Nanobody variants against aspartate 1-decarboxylase

The target is aspartate 1-decarboxylase, the enzyme that makes β-alanine for pantothenate synthesis.

Target sequence: MILNMLKGKIHRATVTQADLNYMGSITIDKTLIDAAGILENEKVQIVDNNNGARLETYVIPGKRDSGIICLNGAAARLVQPGDEIIIIAYAQIIESEAKTYKPKVVFVNDDNTIKEITNYEFNE

Starting nanobody (VHH) sequence: QLQLVESGGGLVQAGGSMRLSCAASGTERFLLVGWHRQAPGKQRELVAKIVGDRTKYDDSVKGRFTISRDNTKNTVYLQMNSLKVEDTAVYYCAAIFAPGIFERYWGQGTQVTVSS

This is the structural model for those sequences.
């Protein structure tokens, strides 16, 4: 059995910009995506805590330690600057390997700097 | 070269008010602006942020502090009311800018001292 398992999460990040004039994507500070194990062009789910929107898009790396989180294109219609979001990546993992798989969960401060990196088995 | 300049700090009695200013020297627009503070021997902590029309405050200052901005002057303010001795710290502004830079910049800090 192949399971969809949490691979990486950036928890409660702040949207810094929404830009309708670019290709549909999410630009994320590279320090955050590296910490979460998320790659350029990887599909992610975005959950907006302020309005309940859920969407899928792909990742473009932003400058390291910039704190930038920008939703581009049509995704920009669903969020606004200052919204709190969760960025989630899943992986398809064989059940036998999934039992020991440990995701990377990145908690961020309100300025999008890293607060803590954990595995779900011990913390939220 | 882009710089952030804080002003408005000083000495104030408990229960008093003070307004801090953070001015940017360039033409870049603020994306996210935060006021941080660091008391002696403690970690720097974010007390207020503003992004677009949204503000958020640390629970210790909620209801007493107000962050605001004037985009025409490229300046962000922190109005601090009902000050307590525990608010004594060096206050820093930090900002993320557009277009083109996408770096976090820090001001030099301004001392706020609240006496009893």
């Amino acid at each position: 059995m192949i399971l969809n398992m949490l691979k990486g999460k950036i928890h409660r990040a702040t949207v810094t910009q929404a830009d309708l004039n670019y290709m549909g994507s999410i630009t994320i500070d590279k320090t955050l995506i590296d910490a979460a194990g998320i790659l350029e062009n990887e599909k992610v789910q975005i959950v907006d805590n302020n309005n309940g929107a859920r969407l899928e898009t792909y990742v473009i790396p932003g400058k390291r330690d910039s704190g930038i989180i920008c939703l581009n294109g049509a995704a920009a219609r669903l969020v606004q600057p200052g919204d709190e979001i969760i960025i989630i990546a899943y992986a398809q993992i064989i059940e036998s390997e999934a039992k020991t798989y440990k995701p990377k969960v990145v908690f961020v401060n309100d300025d999008n700097t890293i607060k803590e990196i954990t595995n779900y088995e011990f913390n939220e | 070269q882009l710089q952030l300049v804080e002003s408005g700090g000083g000495l104030v009695q408990a229960g008093g008010s003070m307004r801090l200013s953070c001015a940017a020297s360039g033409t870049e627009r603020f994306l996210l602006v935060g006021w941080h503070r660091q008391a002696p021997g403690k970690q720097r902590e974010l007390v207020a942020k503003i992004v677009g029309d949204r503000t958020k405050y640390d629970d210790s200052v909620k209801g007493r502090f107000t962050i605001s901005r004037d985009n025409t002057k490229n300046t962000v303010y922190l109005q601090m009311n009902s000050l307590k001795v525990e608010d004594t710290a060096v206050y820093y502004c930090a900002a993320i800018f557009a277009p083109g830079i996408f770096e976090r910049y820090w001001g030099q800090g301004t001392q706020v001292t609240v006496s009893s």

The site is a patch of strands and loops spanning target residues T14 to Q17, N50, most of G62 to I68, Q80 to E84, and D110 to T113. Numbering runs sequentially along each chain and follows no antibody scheme. All structures here are modelled, and every outcome comes from comparing predicted interfaces, with nothing measured. Each change is in the nanobody and is made on the working design, the best sequence so far.

1. I101G removes a CDR3 side chain that only grazes target K63. Predicted affinity falls, and the starting sequence remains the working design. The mutant cannot be placed reliably on the target. So faint a contact hardly explains the loss; glycine may loosen the loop unfavorably in this sequence context.

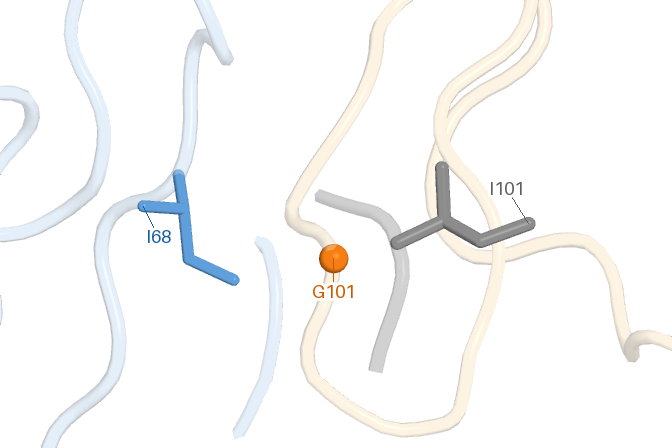
I101G is laid onto the earlier design's pose, with the old side chain in gray, the new residue in orange and target I68 in blue. Throughout, dashed lines are the polar contacts of just the one model drawn; some don't hold up in repeat predictions, and the text doesn't count them.

2. V51H puts histidine in CDR2, where valine rests against target P81 and G82. The change is predicted to be very harmful and is dropped. No dependable binding geometry emerges. The close approach to proline and glycine probably suits a compact nonpolar group and leaves little room for a polar ring.

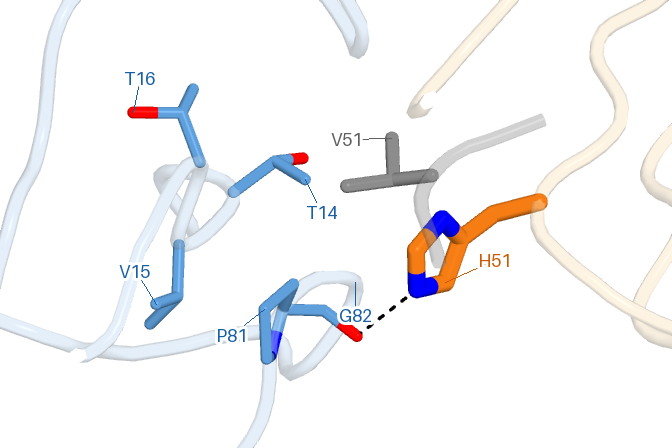
V51H is shown with target T14, V15, T16, P81 and G82.

3. I96V trims one carbon from a CDR3 residue lying against target S66 and G67. The mutant underperforms badly in silico, so I96 stays. Its placement is uncertain, but the full reach of isoleucine may be needed to fill the space against this target loop.

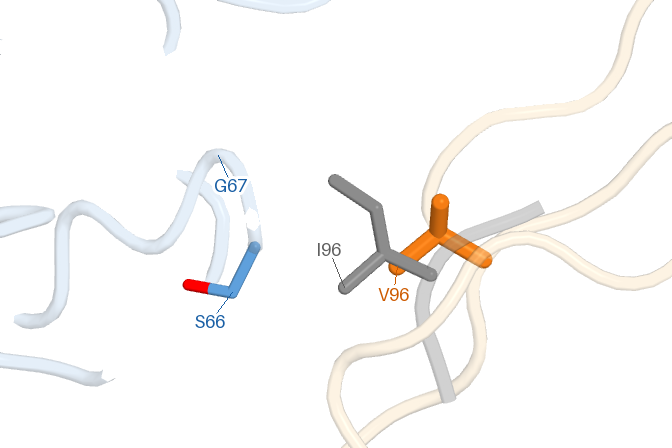
I96V appears beside target S66 and G67.

4. R104N replaces a CDR3 arginine that lies against target D111, forms a salt bridge with it and hydrogen-bonds to its backbone. Predicted affinity falls sharply, and R104 is retained. The complex is poorly defined. Asparagine is neutral and much shorter, so it probably cannot engage the aspartate's charge and backbone in the same way.

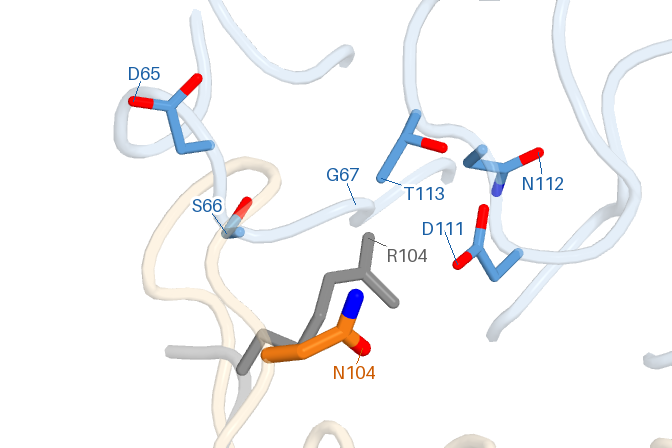
R104N is overlaid on the earlier pose, near target D65 to G67 and D111 to T113.

5. F102G strips CDR3 of an aromatic ring that contacts target I68. This mutant outperforms the working design in silico and takes its place. G102 only brushes target K63 and S66, so new contacts do not account for the gain. The ring may have cost more in crowding than it returned, or glycine may allow a more suitable turn.

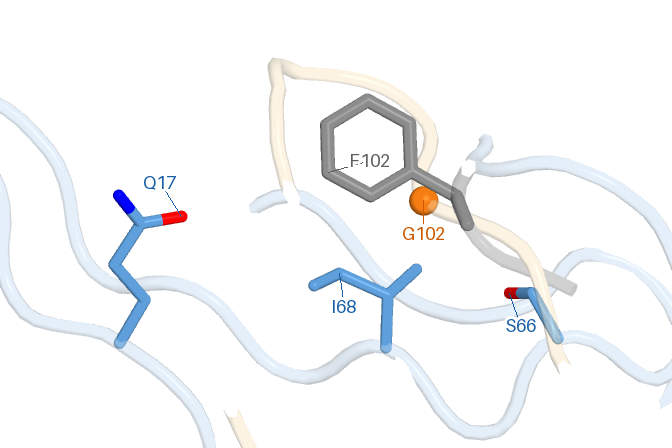
F102G is shown with target Q17, S66 and I68.

6. R54H alters a CDR2 arginine that sits against target G82 and forms a salt bridge with D83. The change is predicted to be harmful and is not kept. Histidine preserves the G82 contact but loses the salt bridge, the likely cost of a shorter, mostly uncharged side chain.

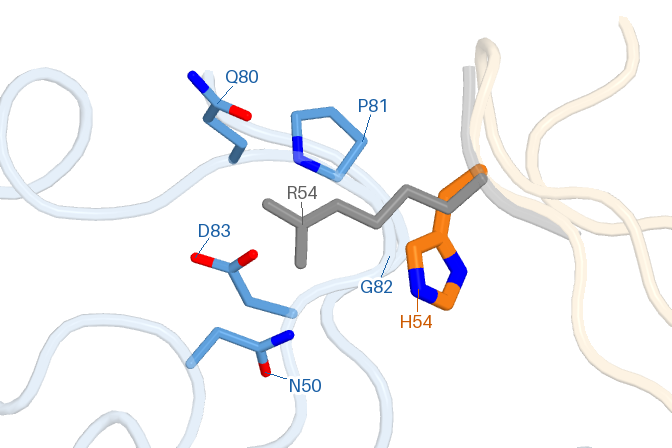
R54H is drawn with target N50 and Q80 to D83.

7. K56R exchanges one positive residue for another in CDR2, where lysine contacts target D110 and pairs with its charge. Predicted affinity falls, so K56 stays. Arginine forms salt bridges with target D110 and E84, but it approaches the positive target R12, and nanobody K49 loses its own bridge to D110. Repulsion and the disturbed neighbor probably outweigh the added pairing.

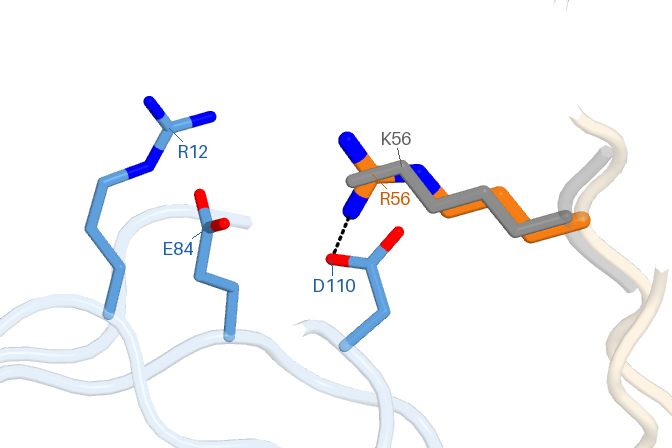
K56R appears with target R12, E84 and D110.

8. R29T shortens and neutralizes a CDR1 residue in glancing contact with target Q17. It is predicted to be harmless but brings no gain, and the working design keeps R29. Threonine makes no lasting target contact, which suggests that the arginine's light touch contributes little.

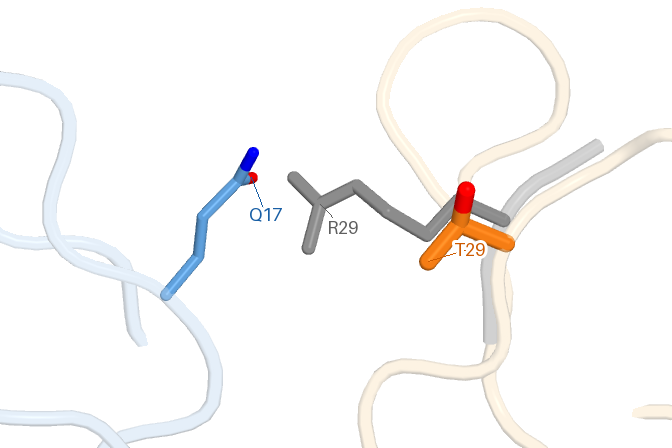
R29T is shown near target Q17.

9. L31F and R104G come together. L31 in CDR1 rests on target T16 and Q17, while R104 now contacts target S66, hydrogen-bonds to the D65 and D111 backbones and forms a salt bridge with D111. Predicted affinity falls steeply, and neither change is kept. The mutant has no well-defined placement. Losing the arginine's polar network is a plausible cause, given mutant 4, but the larger ring may also contribute.

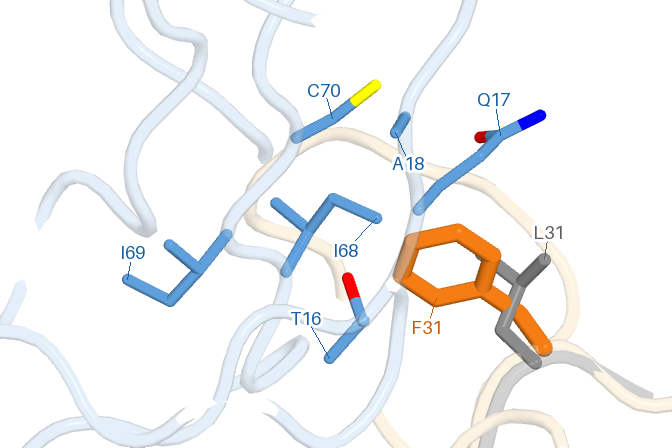
L31F is laid onto the earlier pose, with target T16 to A18 and I68 to C70.

10. F97V and I101G reduce the bulk of CDR3. F97 has no persistent target contact, while I101 now lies against target G62 and K63. Predicted affinity rises, and both changes enter the working design. V97 stays out of contact, and G101 skims target S66 and I68. Nanobody L32 gains contact with target T14 and D111, while nanobody E103 loses its packing against K63. The nanobody may be settling differently on the site. Since I101G alone underperforms in mutant 1, the difference could come from F97V, the neighboring G102 or both.

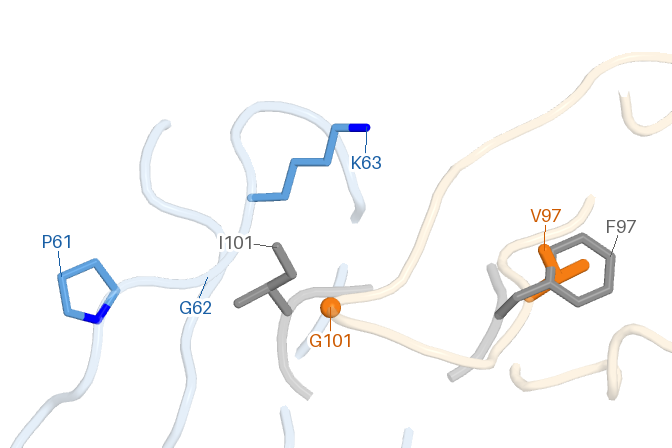
I101G and F97V are shown with target P61, G62 and K63.

11. L32E and R104L alter CDR1 and CDR3. L32 touches target T14 and D111, and R104 holds D111 through a salt bridge and a backbone hydrogen bond. The pair is predicted to be very harmful and is discarded. No reliable complex results. Adding a negative charge while removing a positive one beside an aspartate is probably unfavorable, though the effects cannot be separated.

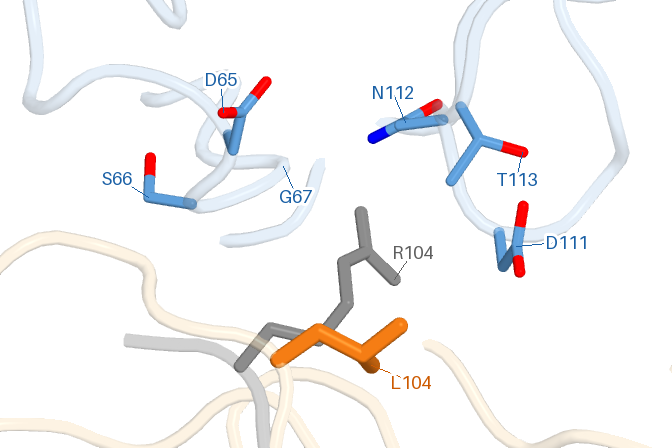
R104L is overlaid on the earlier pose, beside target D65 to G67 and D111 to T113.

12. R104K keeps the positive charge at the position that pairs with target D111 and hydrogen-bonds to its backbone. The mutant underperforms by a wide margin in silico, and arginine stays. Its binding geometry is unresolved. Charge alone appears insufficient: arginine's longer reach and flat guanidinium group can support an arrangement of hydrogen bonds that lysine's amine cannot.

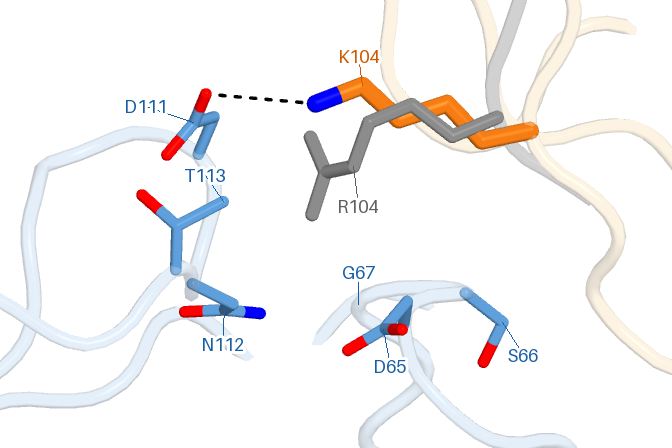
R104K is drawn with target D65 to G67 and D111 to T113.

13. R29E and G102D introduce acids where R29 grazes target Q17 and G102 lightly meets target K63, S66 and I68. Predicted affinity falls a long way, and both changes are dropped. The mutant cannot be positioned with confidence. Added negative charge may be unwelcome at an aspartate-rich site, or position 102 may need the freedom of glycine; neither change can be blamed alone.

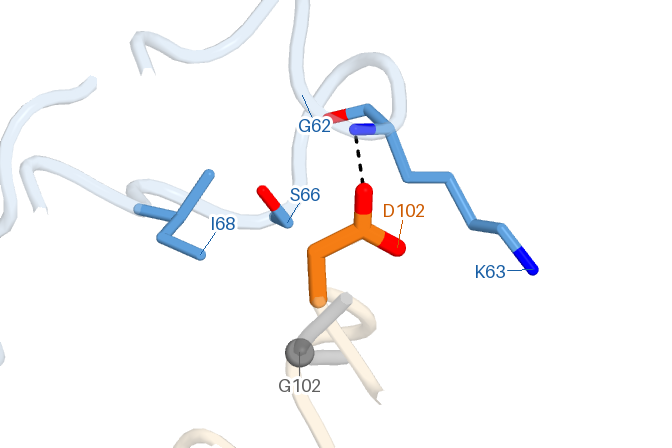
G102D appears with target G62, K63, S66 and I68.

14. F30L places a smaller hydrophobic residue at a CDR1 position with no stable target contact. The change is predicted to be helpful and joins the working design. L30 also stays off the target, but nanobody L31 gains contact with target T16, G101 forms a backbone-to-backbone hydrogen bond with target K63, and E103 again lies against K63. Nanobody L32 loses its contact with D111. The benefit looks indirect, perhaps arising from how CDR1 and CDR3 settle together.

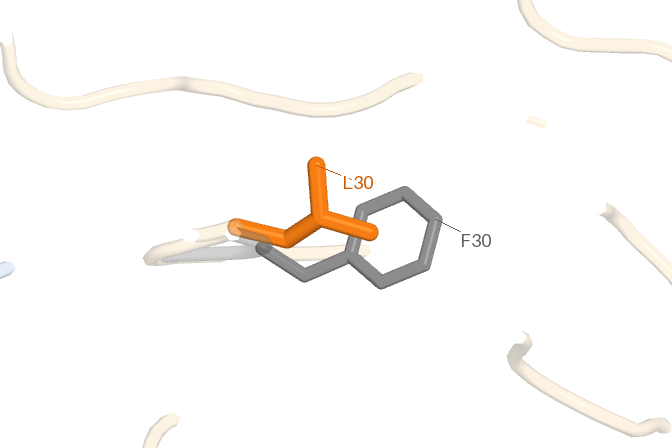
F30L is shown with no target residue close enough to draw.

15. L32I moves the branch point of a CDR1 side chain that now rests on target T14 and T16. Predicted affinity falls markedly, so L32 remains. No trustworthy placement is found. Branching next to the backbone may crowd the neighbors or spoil the fit against the threonines, even though size and hydrophobicity are nearly the same.

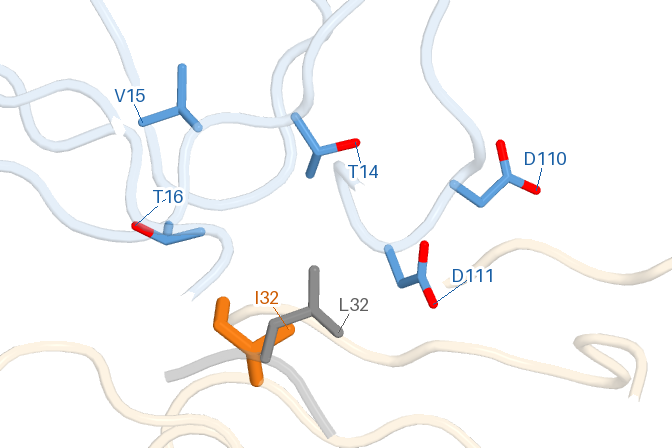
L32I is drawn with target T14 to T16, D110 and D111.

16. I96L reshapes the CDR3 residue now lying against target G67 and I68. In silico the mutant underperforms severely, and it is set aside. Leucine retains only the G67 contact. Elsewhere, nanobody L31 leaves target T16, R104 loses its packing against S66, and the hydrogen bond from G101 to K63 disappears. Nanobody L32 and R54 gain contact with target D111 and N50, respectively, but K56 nears the like-charged target R12. Together with I96V, this suggests that isoleucine's exact shape helps seat the whole interface.

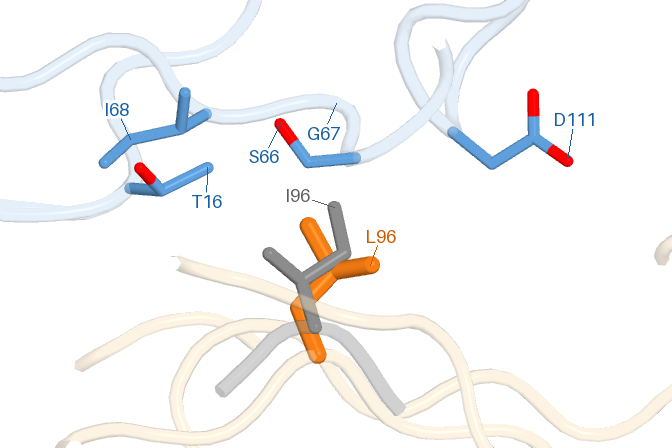
I96L appears with target T16, S66 to I68 and D111.

17. E103S removes a CDR3 glutamate that lies along target K63 and forms a salt bridge with it. Predicted affinity is essentially unchanged, and E103 stays in the working design. Serine makes only faint contact with target K63 and S66. The bridge may be worth little, as is common for charge pairs exposed to water.

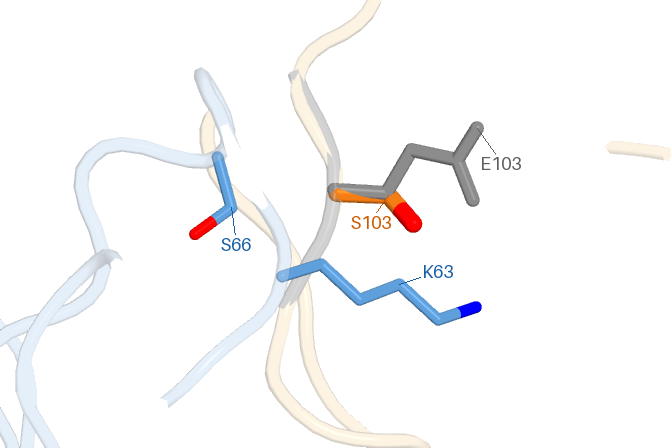
E103S is shown beside target K63 and S66.

18. P99G swaps a rigid residue for a flexible one at a CDR3 position lacking any sustained target contact. The change is predicted to be harmless, with no advantage, and is not carried forward. Glycine also stays clear of the target, so the loop apparently does not depend on proline's constraint here.

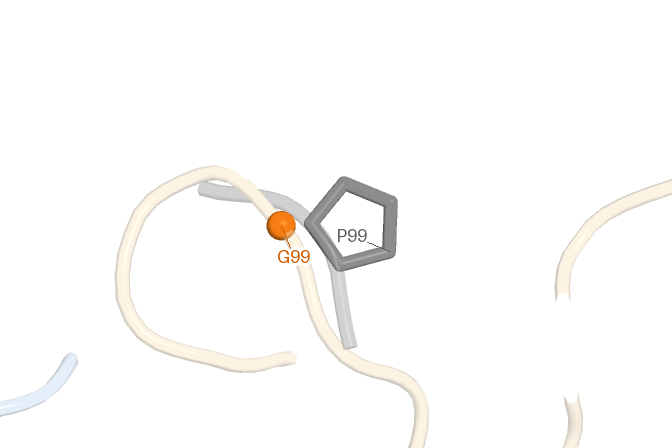
P99G is shown without target residues, none being near enough to draw.

19. L31F, now on its own, enlarges the CDR1 residue resting on target T16 and Q17. Predicted affinity falls, and L31 is retained. Phenylalanine keeps the Q17 contact but loses T16, and nanobody I96 parts from target I68. The ring probably fits this space less well and displaces nearby packing.

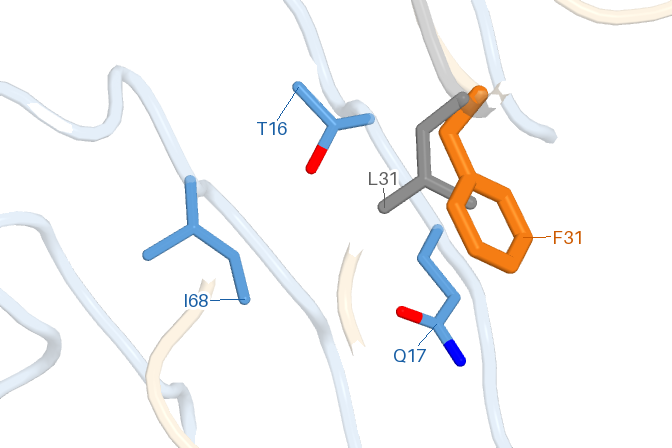
L31F is drawn with target T16, Q17 and I68.

The best design of the series is mutant 14, which carries F30L, F97V, I101G and F102G. It far outperforms the start in silico, and its interface is modelled with confidence.

Final sequence: QLQLVESGGGLVQAGGSMRLSCAASGTERLLLVGWHRQAPGKQRELVAKIVGDRTKYDDSVKGRFTISRDNTKNTVYLQMNSLKVEDTAVYYCAAIVAPGGGERYWGQGTQVTVSS

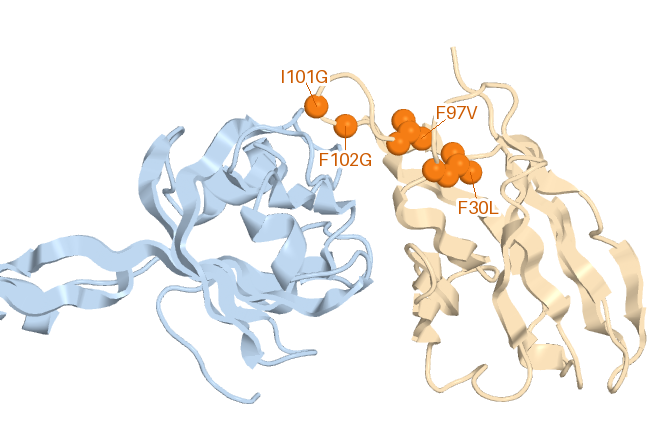
The whole final complex has the target in pale blue and the nanobody in pale orange, with orange spheres marking the side chains that differ from the start.

For this target, the predictions favor positive side chains of particular shapes facing the aspartates. These are nanobody K49 and K56 at target D110, R54 at D83, and R104 near D111. In the final model R104 hydrogen-bonds to the backbones of target D65 and D111, and even lysine is a poor substitute. Framework H36 hydrogen-bonds to target D111 and L46 contacts D110, though these positions, like K49, are never varied.

The predictions also favor closely fitted aliphatic residues: L31 and L32 against the target's T14 to Q17 stretch, V51 against P81 and G82, and I96 against G67 and I68. Less bulk is preferred around them, with leucine at 30, glycine at 102 and, in that glycine's presence, V97 together with G101. Nanobody positions 29, 99 and 103 each tolerate the small neutral residue tried alone.

The changes to avoid, by the same predictions, are rings at 31 or 51, histidine at 54, any loss of R104, and probably added acids near the target's aspartates. Seemingly conservative swaps deserve equal caution, since L32I, K56R, I96V, I96L and R104K all lower predicted affinity.